Two helices on a tryptophan: redesigning a minibinder for diacylglyceryl transferase

The target is diacylglyceryl transferase from Rhodobacterales, or possibly one domain of it. The binder is an 82-residue helical minibinder.

Target sequence: MLDNDETDPLEIVENLAEKRDWEFNRIGDDHVAIVIEGLWRNYFMSLSKSHMADGMIKLVCTFELVAKEKYSDKLYEVLNLINQEVWIGSFSYCQEKELIMFRYGVSFTEILNPTYEQMSNLLEKSFEYCERYYPVFQMVYSGKSNVMDALDLVLGVTNGEA

Starting binder sequence: SLSEGEREARRKLAEGFIEILGRPVEEKIRDIRREGDDEEARRRIDDLRRQFERFARRVLRRLGLPIDERARRFLERVLRAL

The two are predicted to dock like this:
């Protein structure tokens, strides 16, 4: 029985994945892995409890980019610009695995656990950011677009010019 | 209003963007077909095609391009390639 009607946040995540018909696996007592089918790719989302700091939940969501060519050196520029646009978390690129990673860490107090809705919003926003920004990463990685043109098409920052 | 040159430049940008972004969608659809050819797979593929078409139309609109006959023919060609 939880102390103050707490629900295990990873159990909430499992329930959310079940309701969304997302494939998921619970790994031990501190990790849930989820596969989410998006338009562009399947996103591999990992939620874990920190072993070192109580009340910490870490989300990592990864996807690959599609290209036979080497990555564009402009990818680091677009990472910087996109990270200025997001409200939570950040994107990074792991060159060795050729993966974009979205990472977000959340700290809750000892006497509060995240609610079902807070966990739902965390998963939804993380998925939304991956879906929203994938086209920007992909266009820049392919070497077919400069950073600002790709951002303009996705974010609609060019408005009213007609 | 856009000049003819500006409109043509925006159209080329949009078409290039849409064609390149069709490749990951095509790969995903190919993977779904590899997993199986049942009704669930077909529903997933149809849904992806509709989502991609909506995205492509948004790109055109954001660049101030009409969904005219040229745009419709282009979209039909790209969607058939998926």
């Amino acid at each position: 029985m939880l102390d103050n009607d707490e629900t295990d946040p990873l159990e909430i995540v499992e329930n959310l994945a079940e309701k969304r018909d997302w494939e998921f696996n619970r790994i031990g007592d501190d990790h849930v892995a989820i596969v989410i089918e998006g338009l562009w790719r399947n996103y591999f989302m990992s939620l874990s409890k920190s072993h070192m700091a109580d009340g910490m939940i870490k989300l990592v969501c990864t996807f690959e980019l599609v290209a036979k060519e080497k990555y564009s050196d402009k990818l680091y520029e677009v990472l910087n610009l996109i990270n200025q646009e997001v409200w939570i978390g950040s994107f990074s690129y792991c060159q060795e695995k050729e993966l974009i990673m979205f990472r977000y860490g959340v700290s809750f107090t000892e006497i509060l656990n995240p609610t079902y809705e807070q966990m739902s919003n965390l998963l939804e926003k993380s998925f939304e950011y991956c879906e929203r920004y994938y086209p920007v990463f992909q266009m820049v990685y392919s070497g077919k677009s400069n950073v600002m043109d790709a951002l303009d098409l996705v974010l609609g920052v060019t408005n009213g010019e007609a | 209003s856009l000049s003819e040159g500006e409109r043509e430049a925006r159209r080329k940008l949009a078409e290039g963007f849409i064609e390149i972004l069709g490749r990951p969608v095509e790969e995903k659809i190919r993977d779904i077909r590899r997993e199986g050819d049942d009704e669930e797979a077909r529903r997933r593929i149809d849904d992806l095609r509709r989502q991609f078409e909506r995205f492509a139309r948004r790109v055109l609109r954001r660049l101030g391009l009409p969904i005219d006959e040229r745009a419709r023919r282009f979209l039909e060609r790209v969607l058939r390639a998926l």

Nobody has made or tested any binder described here; the structures and the binding effects are all computed predictions.

In the starting model, the binder lays its first two helices across the target. Target Trp40 sits near the middle, touched by Leu21, Val25 and Lys28 from helix 1 and by Phe52 and Phe55 from helix 2. To one side, binder Phe17, Val59, Arg62 and Leu63 gather around target Leu153. To the other, charged and polar contacts dominate: binder Glu27 pairs with target Arg41, Arg44 pairs with Glu37, and Lys28 hydrogen-bonds to the backbone of Gly38 and to Asn42. Each variant below is compared with the template, meaning the best design so far.

1. Is L21F beneficial, detrimental or neutral? Leu21 sits on helix 1, against target Trp40, Pro135, Gln138 and Met139. The prediction is detrimental, by a large margin, and the template stays. The model no longer places the binder reliably, so there are no new contacts to read. Phenylalanine is bulkier than leucine, and this spot probably lacks room for it.

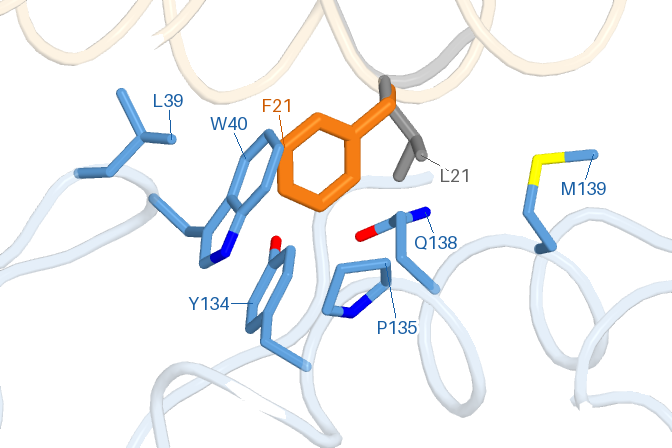
Close-up of L21F laid onto the earlier pose, with the old side chain gray, the new one orange and target residues, including Trp40, Pro135 and Met139, blue. In every panel, a dashed line is a polar contact in that particular model; some don't hold up in repeat predictions, and the text doesn't count them.

2. Arg10, also on helix 1, has no steady contact with the target. Is R10M expected to enhance affinity or reduce it? Expected to be reducing, plainly so, and the template is kept. Met10 touches nothing on the target either. Elsewhere Leu21 loses Gln138 and Glu27 loses Val66, while Leu13 gains Leu153. These shifts don't clearly explain the result; the lost positive charge may matter.

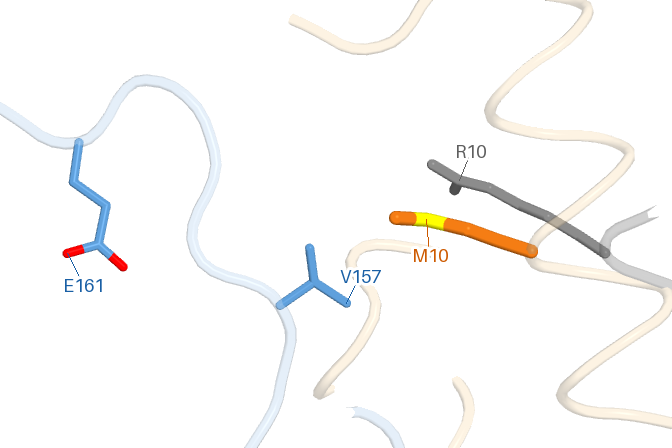
Close-up of R10M near target Val157 and Glu161.

3. Does E40R help or harm binding? Glu40 is on helix 2 and makes no steady contact with the target. The change is predicted to help, clearly, and it is carried forward into the template. Arg40 now forms a salt bridge with target Asp21. Swapping a negative charge for a positive one near an acidic residue is the likely reason.

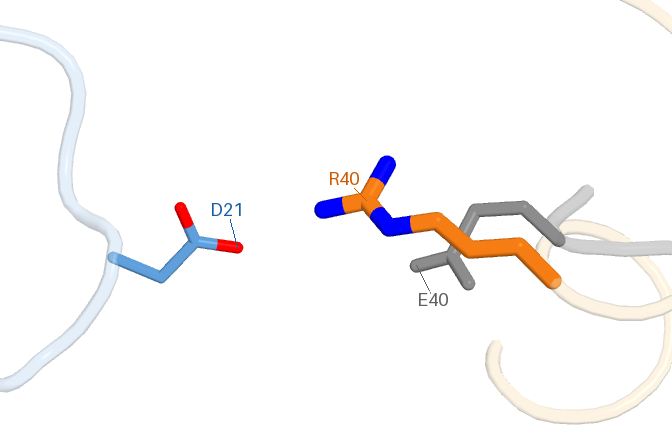
Close-up of E40R with target Asp21.

4. What is the verdict on F17S/L21F: a help, a hindrance or neither? Phe17 touches target Met139, Ala150 and Leu153; Leu21 touches Trp40, Pro135, Gln138 and Met139. A severe hindrance, according to the model, and the template holds. Again the binder has no dependable placement. Serine is small and polar where phenylalanine was large and greasy, which probably hurts, but L21F is already predicted to be damaging alone, so the share due to F17S is unknown.

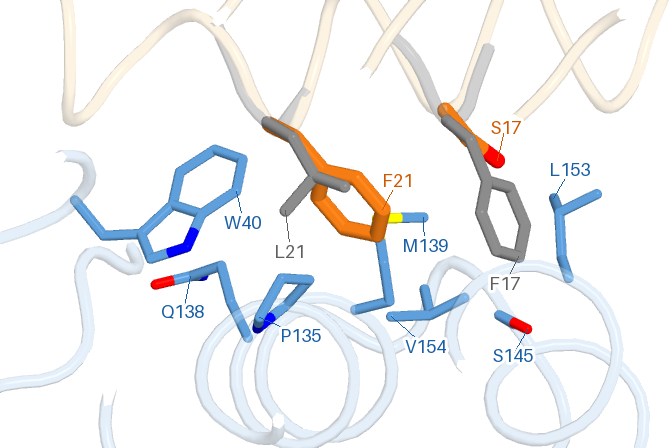
Close-up of F17S/L21F laid onto the earlier pose, with target Trp40, Met139 and Leu153 among the residues drawn.

5. Lys28 is busy in the template: a salt bridge with target Glu37, hydrogen bonds to the Gly38 backbone and to Asn42, and contact with Trp40 and Arg41. How does K28V alter recognition? Recognition is predicted to worsen greatly, so the change is dropped. The model gives no trustworthy pose for Val28. Valine has no charge and cannot form side-chain hydrogen bonds, so it can't replace what lysine was doing.

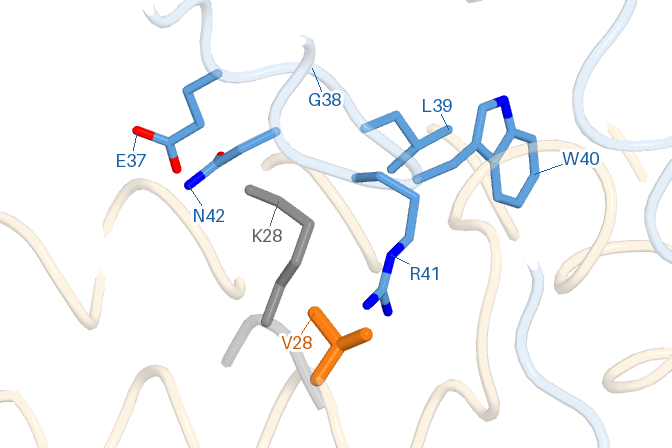
Close-up of K28V laid onto the earlier pose, with target Glu37, Gly38, Trp40 and Asn42 among the residues drawn.

6. Would K28Y/R44F be beneficial, detrimental or neutral? Lys28 has the contacts just described, and Arg44, on helix 2, forms its own salt bridge with target Glu37. Predicted detrimental, and heavily; the template is unchanged. Once more the placement can't be trusted. Both changes remove a positive charge beside Glu37, a plausible cause, though the pair can't be separated here.

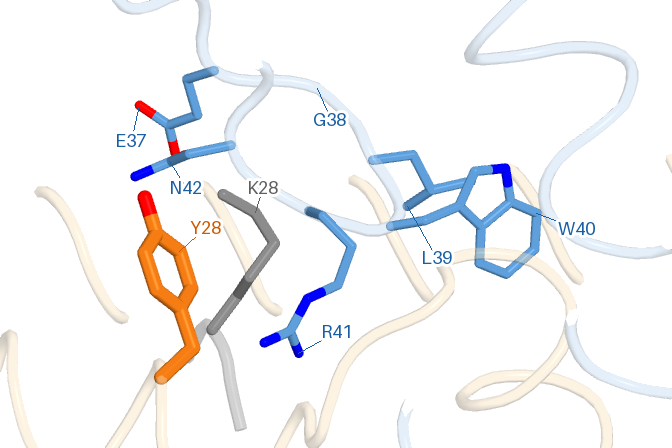
Close-up of the K28Y change laid onto the earlier pose, with target Glu37, Trp40 and Arg41 among the residues drawn.

7. Is L21V/Q51E expected to enhance affinity or reduce it? Leu21 still covers target Trp40, Pro135, Gln138 and Met139, while Gln51 rests on Leu39. Expected to be reducing, strongly, and not adopted. Val21 keeps Trp40 and Pro135 but loses Gln138 and Met139. Glu51 stays on Leu39 but brings its negative charge close to target Glu131. A shorter side chain and a like-charge clash could each contribute; the variant doesn't say which matters more.

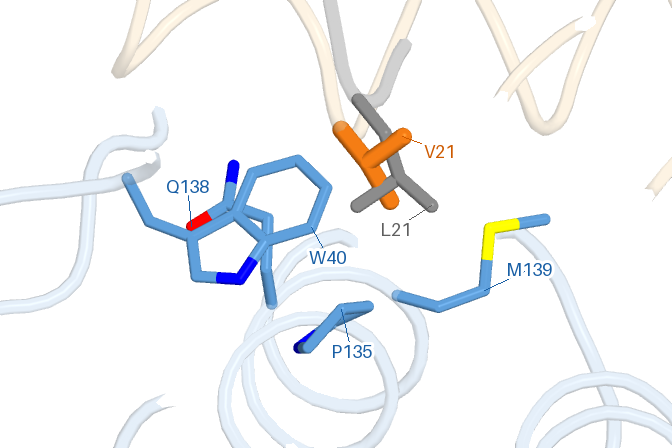
Close-up of the L21V change with target Trp40, Pro135, Gln138 and Met139.

8. Does L13F/E27Q help or harm? Leu13 has no steady target contact in the template, whereas Glu27 pairs with target Arg41 and touches Val66. The pair is predicted to help, plainly, and both changes join the template. Phe13 now reaches Asn146, Asp149 and Ala150, while Gln27 keeps only faint contact with Arg41 and Val66. The larger aromatic side chain probably adds useful surface, but the two changes were not tried separately.

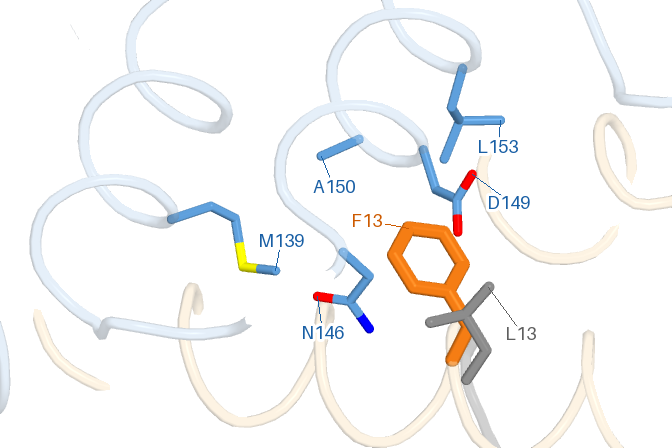
Close-up of the L13F change with target Asn146, Asp149 and Ala150 among the residues drawn.

9. Phe55, on helix 2, lies against target Trp40 and Pro135. Is F55W a help, a hindrance or neither? A clear help, by prediction, and it becomes part of the template. Trp55 touches the same two residues, while Val25 loses Leu39. The contact list alone doesn't show a gain; tryptophan's larger aromatic surface is a reasonable guess at the cause.

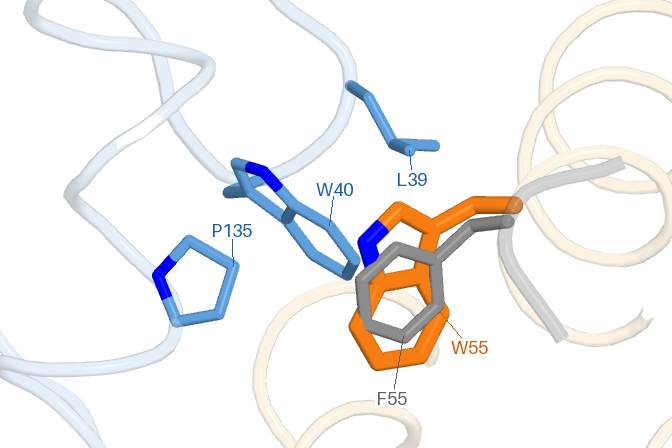
Close-up of F55W with target Leu39, Trp40 and Pro135.

10. How does L21F/R44Q alter recognition? In the updated template Leu21 touches target Trp40, Tyr134, Pro135 and Gln138, and Arg44 still pairs with Glu37. Recognition is predicted to worsen severely, and the template remains. No reliable pose survives. The bulkier Phe21 is again a likely problem, and glutamine gives up the charge that paired with Glu37, but how much R44Q adds is unclear.

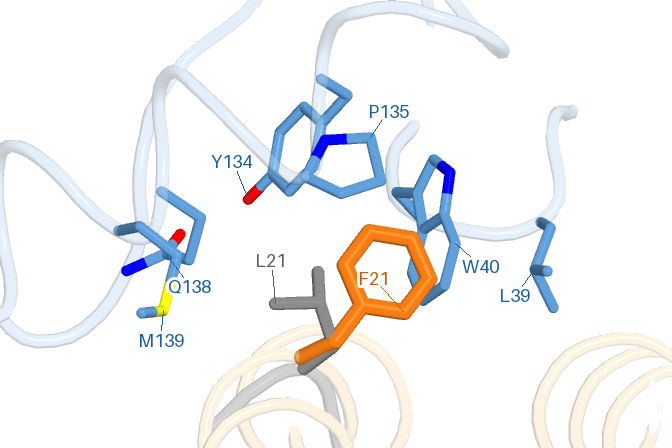
Close-up of the L21F change laid onto the earlier pose, with target Trp40, Tyr134 and Pro135 among the residues drawn.

11. Is R10K beneficial, detrimental or neutral? Arg10 still has no steady target contact. Predicted neutral: the variant comes out about level with the template, which is retained. Lys10 makes no steady contact either. Lysine preserves the positive charge, which may be why this swap is tolerated better than methionine.

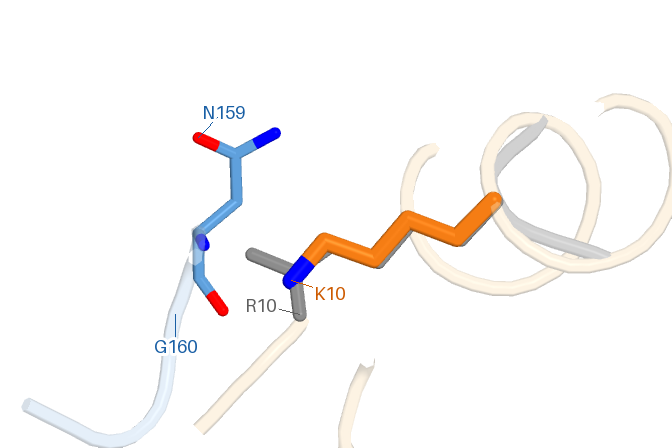
Close-up of R10K near target Asn159 and Gly160.

12. Consider F17Y/I20W on helix 1. Phe17 touches target Pro135, Met139, Ala150 and Leu153; Ile20 touches Met139, Ser142 and Lys144. Is the pair expected to enhance affinity or reduce it? Expected to be reducing, by a wide margin, so neither change is kept. Tyr17 holds all its contacts, but Trp20 loses Met139, and Pro24 loses Trp40 and Val66. Trp20's bulk may disturb the fit, though Tyr17's added polar group can't be ruled out.

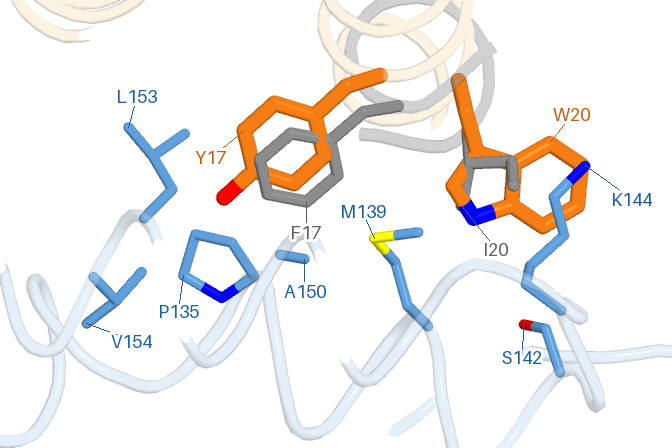
Close-up of F17Y/I20W with target Met139, Ser142, Lys144 and Leu153 among the residues drawn.

13. Does G64I help or harm? Gly64 is in the loop after helix 2 and has no steady target contact. The change is predicted to harm, and the template stands. Ile64 doesn't reach the target either, but Phe13 trades Asn146 and Ala150 for Ser145 and Leu153, and Ile20 loses Ser142. Why a loop change would do this isn't evident from the contacts.

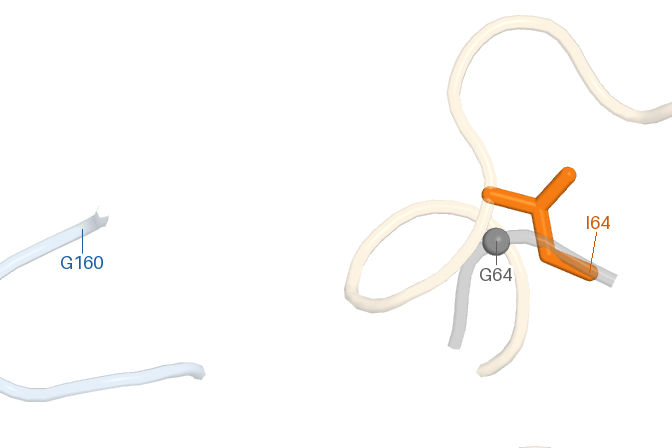
Close-up of G64I near target Gly160.

14. What is the verdict on R61Q/R62A: a help, a hindrance or neither? Arg61 has no steady target contact; Arg62 lies on target Leu153. A hindrance, the model predicts, and the template is kept. Ala62 leaves Leu153 for Gly156 and Val157, Gln61 still touches nothing, and Phe13 again gives up Asn146 and Ala150. Alanine's much smaller side chain may explain part of this, but the loss of Arg61 came with it.

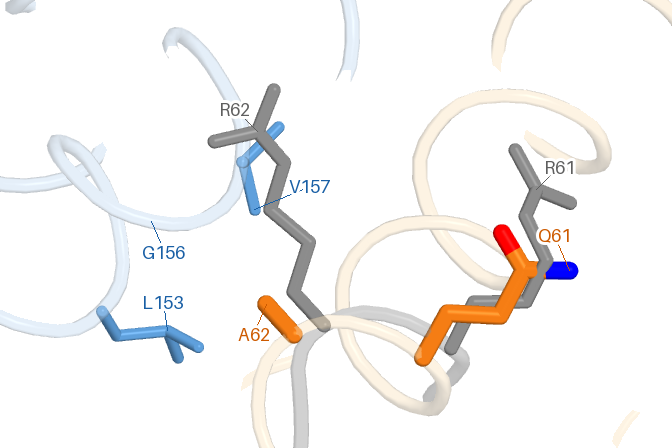
Close-up of R61Q/R62A with target Leu153, Gly156 and Val157.

15. Leu63, near the end of helix 2, also sits on target Leu153. How does L63V alter recognition? Recognition is predicted to worsen, plainly, and the change is not carried forward. Val63 only grazes Leu153. Arg10 gains a salt bridge with target Asp152, but Phe17 loses Ala150 and Phe13 loses Asn146. Valine is shorter than leucine, so it probably fills this spot less well.

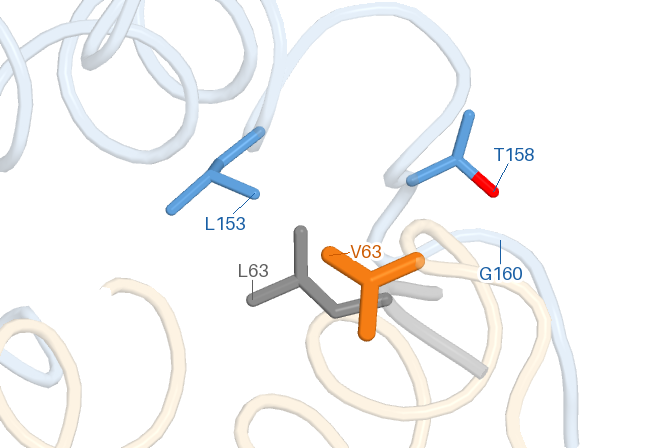
Close-up of L63V with target Leu153, Thr158 and Gly160.

16. Is L21Y beneficial, detrimental or neutral? Leu21 touches target Trp40, Tyr134, Pro135 and Gln138. Predicted detrimental, and badly so; the template is unchanged. As with phenylalanine here, no dependable pose results. Tyrosine is also larger than leucine, and adds a polar group, so poor fit is the likely trouble.

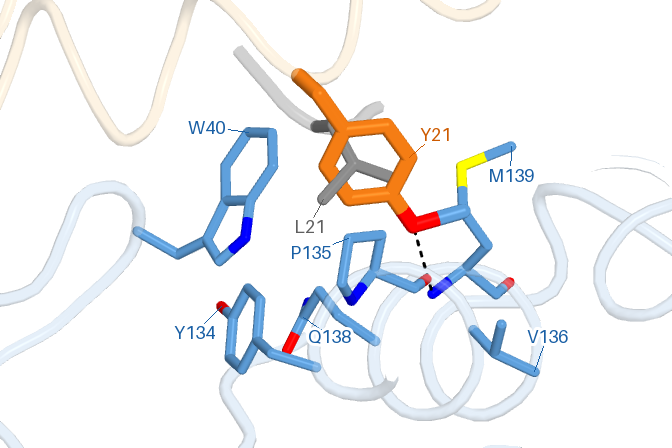
Close-up of L21Y with target Trp40, Tyr134, Pro135 and Gln138 among the residues drawn.

The best design overall is therefore the template reached with F55W. It carries E40R, L13F, E27Q and F55W, and is predicted to be far better than the starting design.

Final binder sequence: SLSEGEREARRKFAEGFIEILGRPVEQKIRDIRREGDDERARRRIDDLRRQFERWARRVLRRLGLPIDERARRFLERVLRAL

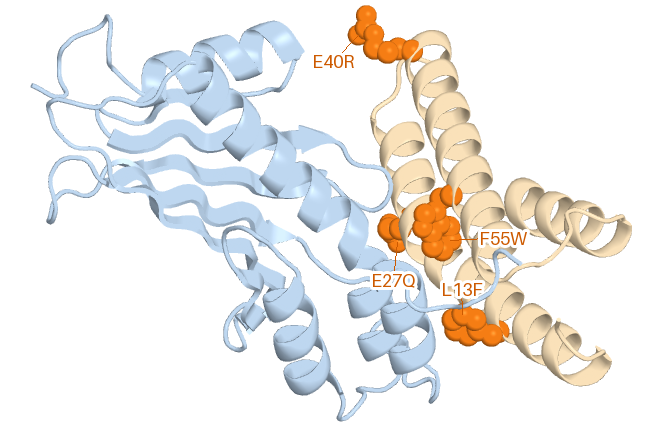
The whole final complex, with the target pale blue, the binder pale orange and the side chains that differ from the start shown as orange spheres.

What does this target want from a binder? The predictions favor a greasy, closely fitted core around target Trp40 and Pro135. Position 21 should stay leucine: phenylalanine and tyrosine each fail alone, and valine fails alongside Q51E. Position 55 favors a broad aromatic, with tryptophan ahead of phenylalanine.

Around target Leu153, keep leucine at 63, and treat Phe17 and Arg62 as worth keeping, though their changes were only tried in pairs. The same caution applies to Ile20. Phenylalanine at 13 looks useful beside Asn146, Asp149 and Ala150, but its gain came together with E27Q, which suggests only that the Glu27 salt bridge is dispensable in that setting.

Near target Glu37, the predictions favor positive charge. Lys28 is the clearest case, since valine alone is ruinous there; Arg44 probably belongs with it. Arginine at 40 is favored too, although its link to Asp21 is not among the steady contacts of the final model.

Avoid extra bulk at 21, lost positive charge at 28, and probably new negative charge at 51, near target Glu131. Residues that don't touch the target still deserve care: R10M and G64I are both predicted to hurt, while R10K is tolerated.